Designing a minibinder against a Roseobacteraceae 3'-5' exonuclease

The target was a 3'-5' exonuclease from Roseobacteraceae, or possibly one domain of it: MLVLAFDSETTGIPHTNLPLDHPAQPRMVQLGAVLCDLQGRELKTMSTLIKPDGWEVDYDSELVHGWTTEDCEFLGIPVADAISEFSRMAAEADLVTAHHLAFDRRILEIEKAHNPGIALPGFPGVCTMELSAPIVGIPYRGGYKWPSLVEAVNCLTAGTITDDDLHDALDDARYCMQVTMALIEMGLVASDLI

The starting minibinder was: QEKKIRLITALMKNFGFDEEEMEKVISFVEEILDDPDGYSEEDYDEAMELFLSTLEEHFDDDDEDSDEILQDAFYEFDKVLQ

Co-folded model of the target and the binder:
């Protein structure tokens, strides 16, 4: 059984009330992924910046993840190539995970909406944020708060991280993988469905 | 503090807050973030309730998507405040 965890860094948060192809929608700055076996051995990794295509990294985005427009121009690859590489890794996985998967799916869909030639095959996805919510156990309006990646890692693993340890897409994907492995060990992931 | 205010402002713009709504929320958040020892649980709850109640005014009573949008907004606001 192979598991993929992934994460994206962006120029912002998706606008829930706007079309996916609206120019105000955020763009993907970095895509990170790690493919592991059930022993947590890293089989493949991906970490790529995205070459700007009419967008730039504003100051507010830079404060979060530390990448500049210049970094993306010099080190980035076309978004179609990054999504193609991600899709190949996802096709090898029996399970794909992200911390707040709906966010990362929406970012990928925004990129597809701006780049209609991009093939984005479906993948079997599990959200570590939603699955860990009852385990972290913080009450919210008759249910459980959606935990941050920090809260999930520190509750479900031996980790003692802070927000300063995050905001690189591959690093965050690795932390998401640690949460995923803990959830699988607890029997909270339906691995027989894959 | 200035970093958190900028991020909260950007967040509110992404959720469609107008200028008056943003000034209301930012005024309170600035006050609680000025304390070098941090903010109380009551201050956090009040800031969160102000933010969420302001966003709730954007939805009709029968808007089926509102609960998911509000929880997403809570998640993002909480991340910045922590």
């Amino acid at each position: 059984m192979l598991v993929l965890a992934f994460d994206s860094e962006t120029t912002g948060i998706p606008h829930t009330n706007l079309p996916l192809d609206h120019p105000a929608q955020p763009r993907m700055v970095q895509l990170g992924a790690v493919l592991c076996d059930l022993q947590g051995r890293e089989l493949k990794t991906m970490s790529t910046l995205i070459k700007p295509d009419g967008w730039e990294v504003d100051y507010d985005s830079e404060l979060v993840h530390g990448w500049t427009t210049e970094d993306c121009e010099f080190l980035g690859i076309p978004v179609a190539d990054a999504i193609s590489e991600f899709s190949r890794m996802a096709a090898e996985a029996d399970l794909v995970t992200a911390h707040h998967l709906a966010f990362d799916r929406r970012i990928l869909e925004i990129e597809k909406a701006h780049n209609p030639g991009i093939a984005l095959p479906g993948f079997p996805g599990v959200c570590t944020m939603e699955l860990s919510a009852p385990i972290v156990g913080i009450p919210y309006r008759g249910g459980y708060k959606w935990p941050s990646l920090v809260e999930a890692v520190n509750c479900l693993t031996a980790g003692t991280i802070t927000d300063d340890d995050l905001h690189d897409a591959l690093d965050d994907a690795r932390y998401c993988m640690q949460v995923t492995m803990a959830l699988i060990e607890m029997g909270l992931v339906a691995s027989d469905l894959i | 503090q200035e970093k958190k205010i900028r991020l909260i402002t950007a967040l509110m713009k992404n959720f469609g807050f107008d200028e008056e709504e943003m000034e209301k929320v930012i005024s309170f958040v600035e006050e609680i973030l000025d304390d070098p020892d941090g903010y109380s649980e009551e201050d956090y709850d009040e800031a969160m309730e102000l933010f969420l109640s302001t966003l709730e005014e954007h939805f009709d009573d029968d808007d089926e998507d509102s609960d998911e949008i509000l929880q997403d907004a809570f998640y993002e606001f909480d991340k910045v405040l922590q």

Every structure and binding effect described here was predicted by computation, and none was measured.

Trial 1 changed the binder's R to K at position 6 and L to I at position 11, both in helix 1, and F to W at position 74 in helix 4. The starting design had no reliable placement on the target, so the old residues had no assignable contacts. In silico, affinity declined relative to the start, which remained the current lead. The variant could not be placed reliably either, leaving no structural explanation.

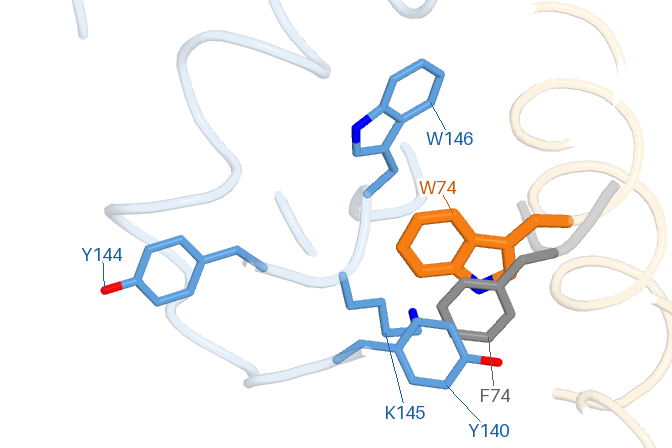
F to W at binder position 74, with the old side chain gray, the new one orange, and target residues Y140, Y144, K145 and W146 blue. Each close-up shows one of several predicted models, with close polar atoms joined by dashes; the text goes by what most predictions agree on, which may be fewer bonds.

Trial 2 changed T to K at position 9 in helix 1 and E to D at position 49 in helix 3, again with no known contacts beforehand. The pair was a predicted gain for binding and became the current lead. Binder D49 lay against target Y140, hydrogen-bonded to it and formed a salt bridge with target R141, while K9 made no lasting contact. The shorter acid may have suited that loop, though neither replacement was tested alone.

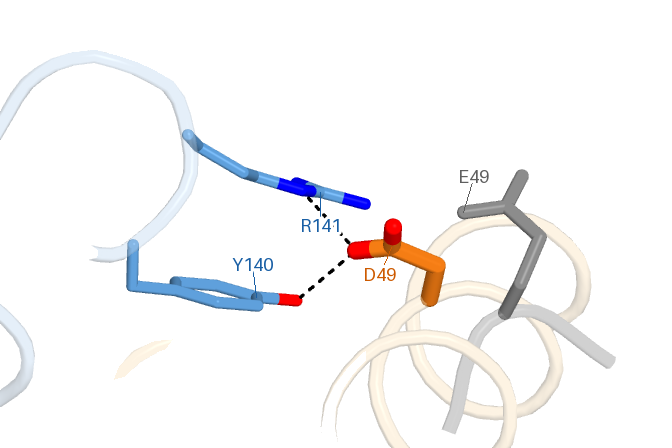
E to D at binder position 49, beside target Y140 and R141.

Trial 3 changed M to I at position 48 and D back to E at position 49. Both old residues touched target Y140, and D49 also paired with target R141. The computed verdict was essentially unchanged binding, so the current lead stayed. Neither new residue held a contact, but binder Q71, Y75 and D78 picked up target Y140, W146 and K145, respectively. Helix 4 may have compensated, which suggested that D49 was not indispensable.

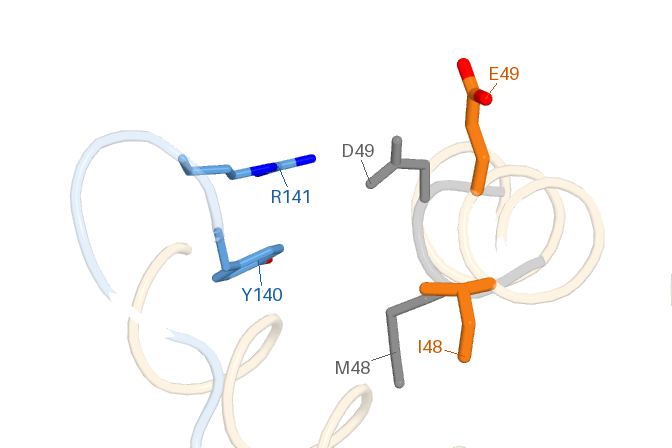
M to I at binder position 48 and D to E at position 49, with target Y140 and R141.

Trial 4 changed L to M at position 52 in helix 3, where the leucine rested against target Y140 and R141. When binding was modelled, the result was a gain over the current lead, and M52 was carried forward. The methionine only grazed the same two residues, so the contacts did not explain the improvement.

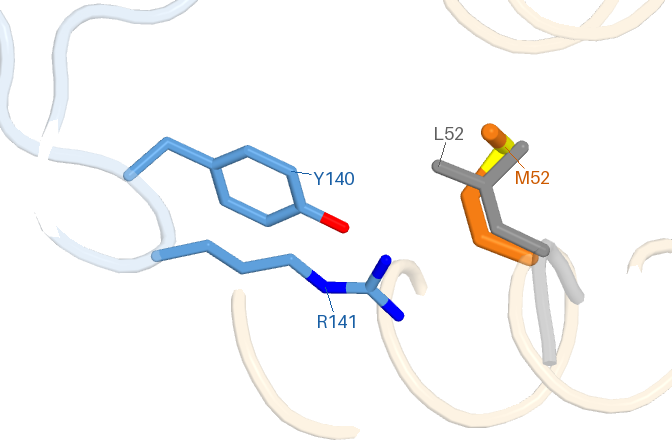
L to M at binder position 52, near target Y140 and R141.

Trial 5 changed E to R at position 2, S to D at position 53 and D to T at position 72. Binder E2 had no regular partner, S53 brushed target R141, and D72 touched and hydrogen-bonded to target H100. With these replacements the predicted interaction was reinforced, and all three were kept. R2 still had no partner, D53 formed a salt bridge with target R141, and T72 stayed against target H100 without the hydrogen bond. Another acid beside the arginine was a plausible cause, but its share could not be separated.

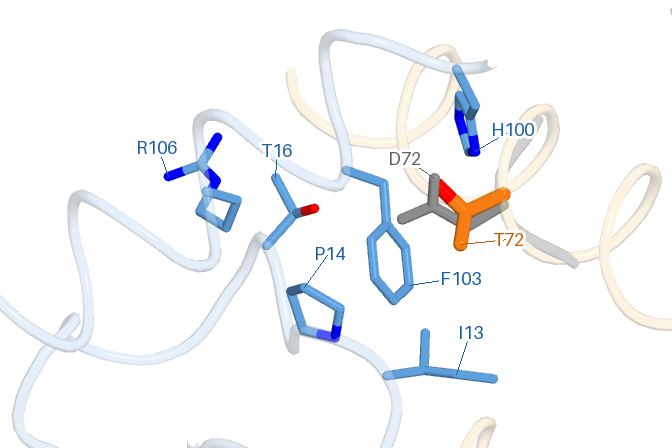
D to T at binder position 72, among target I13, P14, T16, H100, F103 and R106.

Trial 6 changed L to E at position 7 and A to G at position 10 in helix 1. The leucine nestled against target D60, L63 and V64, and the alanine touched D60. The model suggested that the pair left affinity far lower than before, and it was dropped. Neither new residue kept hold of the target. Glutamate probably fitted poorly beside two hydrophobic side chains and another acid, and glycine may also have loosened the helix.

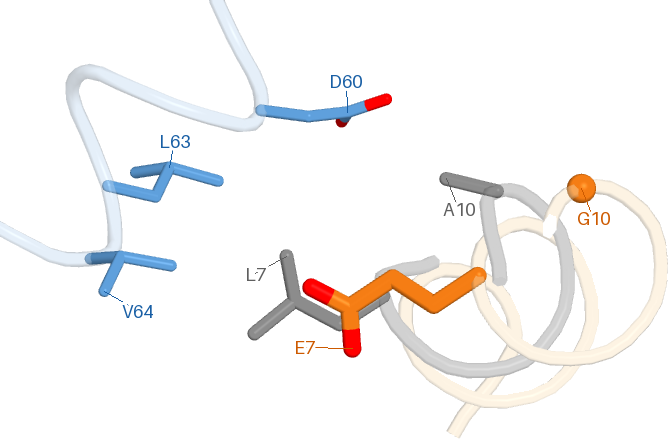
L to E at binder position 7 and A to G at position 10, with target D60, L63 and V64.

Trial 7 changed R to Y at position 6, where the arginine lay along target Y59 and formed a salt bridge with target D60. In silico, affinity declined sharply relative to the current lead, so R6 stayed. The tyrosine touched target Y59, D60 and L63 but offered no positive charge. Over in helix 3, binder D49 and D53 also lost their bridges to target R141. The likely cost was the missing charge pair together with a shift in how the binder sat.

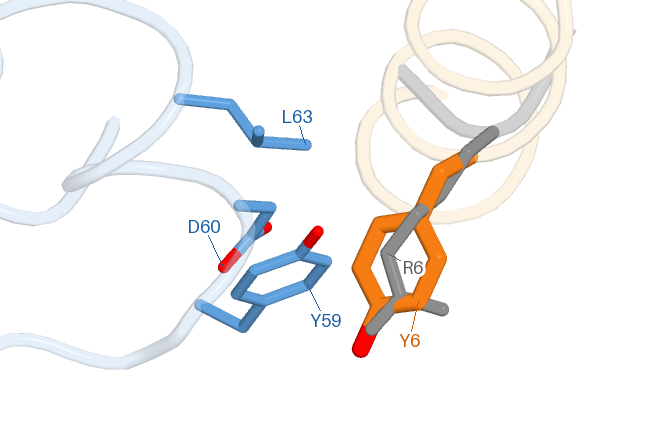
R to Y at binder position 6, beside target Y59, D60 and L63.

Trial 8 changed I to L at position 69 and Y to G at position 75 in helix 4, and Q to N at position 82 at the chain's end. The isoleucine touched target T16 and N17, the tyrosine sat against target H99, H100, M129 and S148, and the glutamine hydrogen-bonded to target E151. The set was a large predicted loss for binding and was discarded. No dependable bound arrangement remained. Trading a well-seated ring for glycine was the leading suspect, although the other replacements could have contributed.

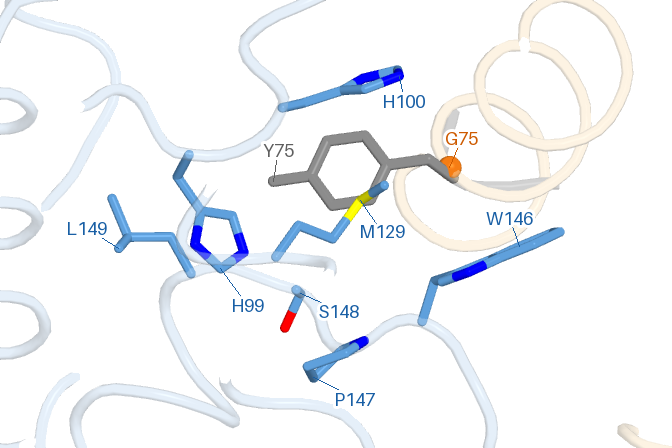
Y to G at binder position 75, with target residues including H99, H100, M129 and S148.

Trial 9 changed F to L at position 15, E to D at position 76 and Q to E at position 82. Binder F15 and E76 both touched target I13, and Q82 hydrogen-bonded to target E151. The computed verdict was greatly reduced binding, and the current lead stood. The binder settled in a different orientation, with L15 and E82 disengaged and D76 against the target's own F74. Shorter side chains near target I13 and a like charge near target E151 may both have disfavored the earlier fit.

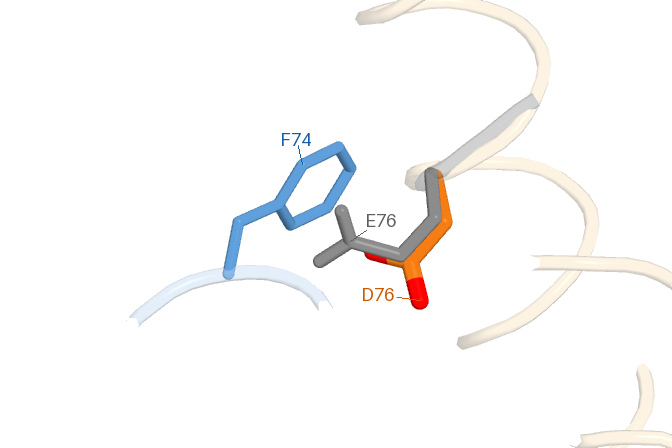
E to D at binder position 76 near target F74, with the old binder laid onto the new pose.

Trial 10 changed E to Y at position 68 and Q to K at position 71 in helix 4. The glutamate hydrogen-bonded to target T16 and paired with target R106, while the glutamine touched target M129 and W146 and hydrogen-bonded to target E130. Modelling the variant's binding gave a loss relative to the current lead, so neither was kept. Y68 spread across target T16, H100, A102, F103 and R106, and K71 kept its packing while forming a salt bridge with target E130. Binder T72 and Y75 no longer packed against target H100, however, so the new contacts may have come at their neighbors' expense.

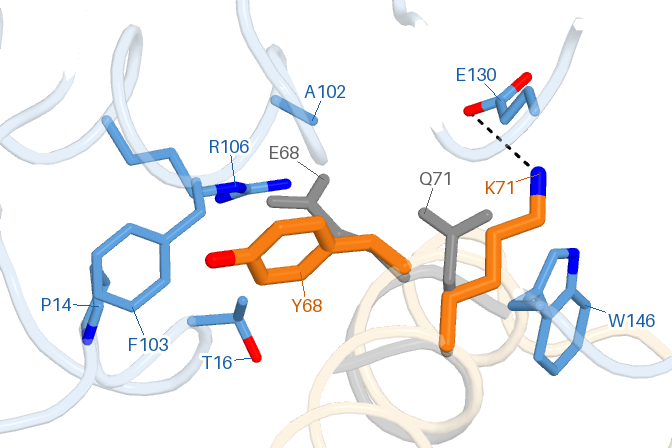
E to Y at binder position 68 and Q to K at position 71, with target residues including T16, F103, R106, E130 and W146.

Trial 11 changed A to R at position 10 and E to H at position 68. The alanine touched target D60, and the glutamate engaged target T16 and R106. Due to this pair, the predicted interaction was badly undermined, and both were set aside. R10 formed salt bridges with target D58 and D60 and hydrogen-bonded to the backbone of target T11, but H68 only skimmed target A102. Binder L7, F15 and D65 also lost contacts. The new charge pairs apparently could not cover these losses, and the long arginine may itself have caused some.

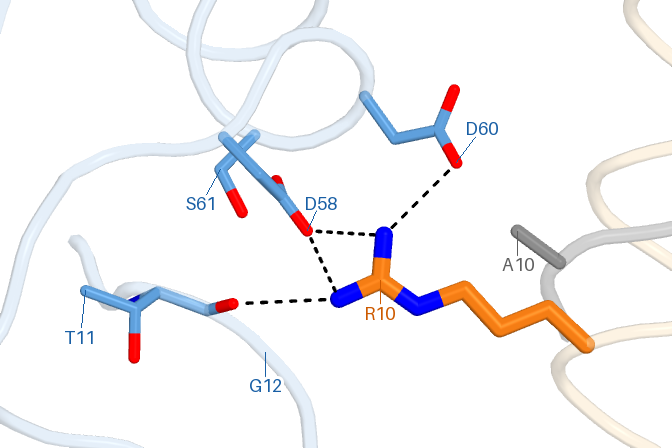
A to R at binder position 10, with target T11, G12, D58, D60 and S61.

Trial 12 changed Y to W at position 75, where the tyrosine met target H99, H100, M129 and S148. The model suggested that this left affinity much lower than before, and Y75 was retained. Tryptophan touched the same residues, while binder D65 and I69 lost target T16 and N17, respectively. The larger ring may have nudged helix 4 out of place, though the contacts hardly explained so large a drop.

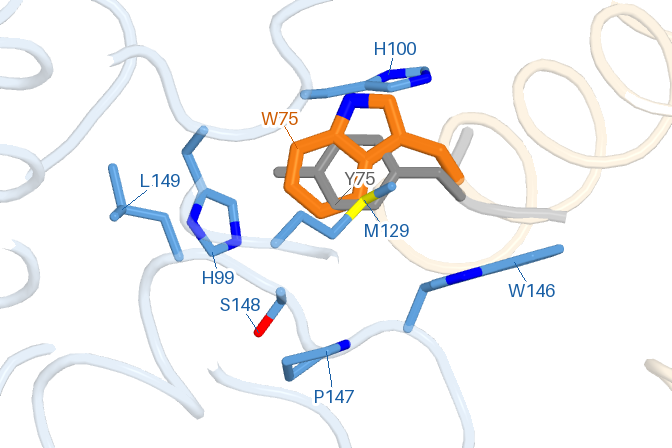
Y to W at binder position 75, with target residues including H99, H100, M129 and S148.

Trial 13 changed R to Q at position 6 and D to N at position 45. The arginine engaged target Y59 and D60, and the aspartate, in helix 3, just reached target Y140. In silico, affinity declined relative to the current lead, and the variant was dropped. Q6 touched target Y59 and L63 and hydrogen-bonded to target D60, while N45 remained marginal. A neutral hydrogen bond was probably a weaker substitute for the salt bridge.

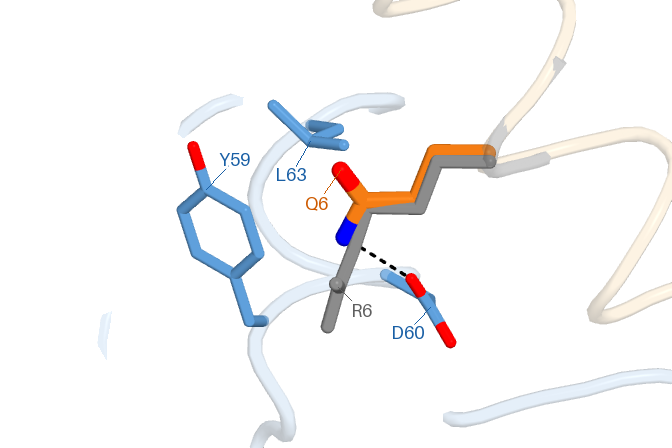
R to Q at binder position 6, beside target Y59, D60 and L63.

Trial 14 changed R to Y at position 6 and D to E at position 53, whose old residues formed salt bridges with target D60 and R141, respectively. The pair was a large predicted loss for binding and was not kept. Y6 again lay against target Y59, D60 and L63, and E53 found no stable partner. Tyrosine alone had already produced a large drop, so this said little about E53.

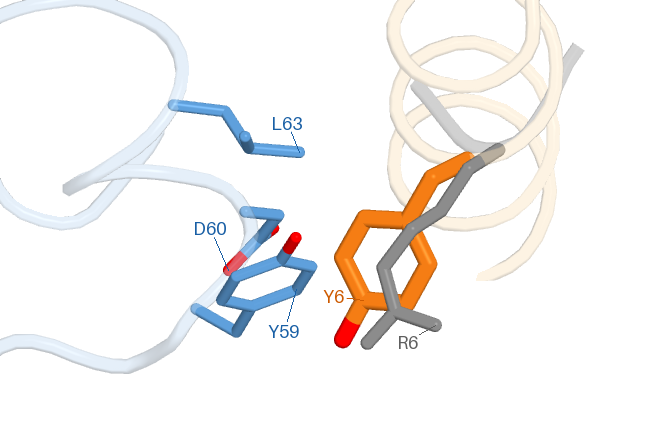
R to Y at binder position 6, with target Y59, D60 and L63.

Trial 15 changed Q to E at position 71, Y to M at position 75 and E to F at position 76. The glutamine had contacted target M129, E130 and W146, the tyrosine the patch around target H99, and the glutamate target I13. The computed verdict was severely reduced binding, and the current lead stayed. The variant could not be placed with confidence. An acid facing target E130 and the loss of the tyrosine ring were both plausible causes, but neither was isolated.

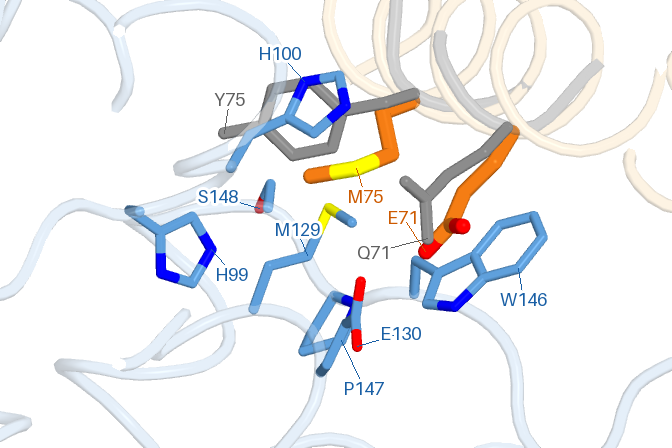
Q to E at binder position 71 and Y to M at position 75, laid onto the earlier design's pose beside target residues including H99, H100, M129 and E130.

Trial 16 changed N to H at position 14 in helix 1 and E to F at position 68. The asparagine hydrogen-bonded to target H15, and the glutamate engaged target T16 and R106. When binding was modelled, the result was a gain over the current lead, and both were kept. Binder H14 rested against target I13 and H15 and hydrogen-bonded to the backbone of target P14. F68 covered target P14, T16, A102, F103 and R106, while binder D65 took over the salt bridge to R106. Phenylalanine plausibly suited this partly nonpolar patch. Tyrosine had made similar contacts in a losing variant, though, so the difference could have come from its hydroxyl or from the accompanying replacements.

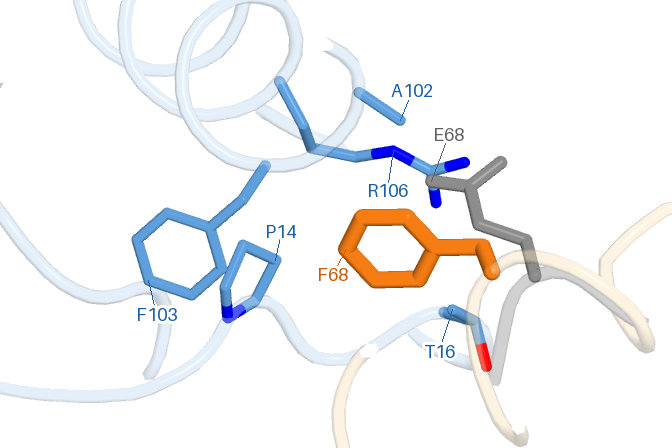
E to F at binder position 68, with target P14, T16, A102, F103 and R106.

The trial 16 design was the best overall and was predicted to bind far better than the start, with a confidently modelled interface. It carried the new residues R2, K9, H14, D49, M52, D53, F68 and T72.

Its sequence was: QRKKIRLIKALMKHFGFDEEEMEKVISFVEEILDDPDGYSEEDYDEAMDLFMDTLEEHFDDDDEDSDFILQTAFYEFDKVLQ

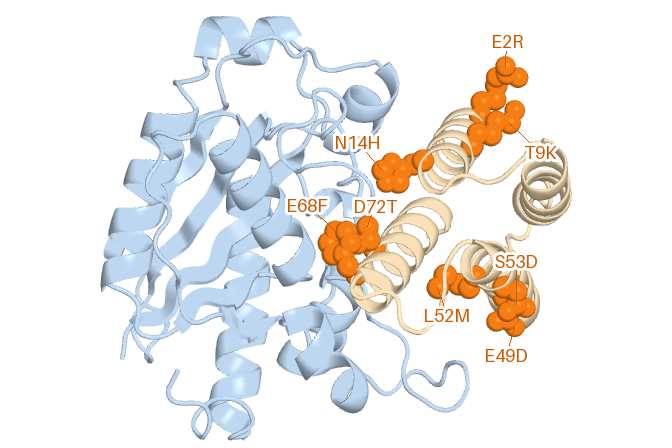
The whole final complex, with the target pale blue, the binder pale orange, and side chains that differ from the start as orange spheres.

The predictions favored a binder that engaged this target with three helices. On helix 1, that meant a positive arginine at position 6 for target D60, a hydrophobic leucine at 7 for target L63 and V64, and a small alanine at 10, with histidine at 14 against the target's I13 to H15 loop. On helix 3, the best design placed M48 against target Y140 and acids at 49, 53 and 56 around target R141. Methionine was preferred to leucine at 52 for no evident reason.

Helix 4 made the broadest contact. The favored combination had phenylalanine at 68 near target F103, an acid at 65 for target R106, neutral glutamine at 71 for target E130, phenylalanine at 74 against target Y140, K145 and W146, and tyrosine at 75 against target H99, M129 and S148. Glutamine at 82 added a hydrogen bond to target E151.

The clearest predicted things to avoid, each tested alone, were tyrosine at 6 and tryptophan at 75. Combined replacements argued less directly against acids at 7, 71 and 82, where the target already presented negative charge, and against removing the ring at 75.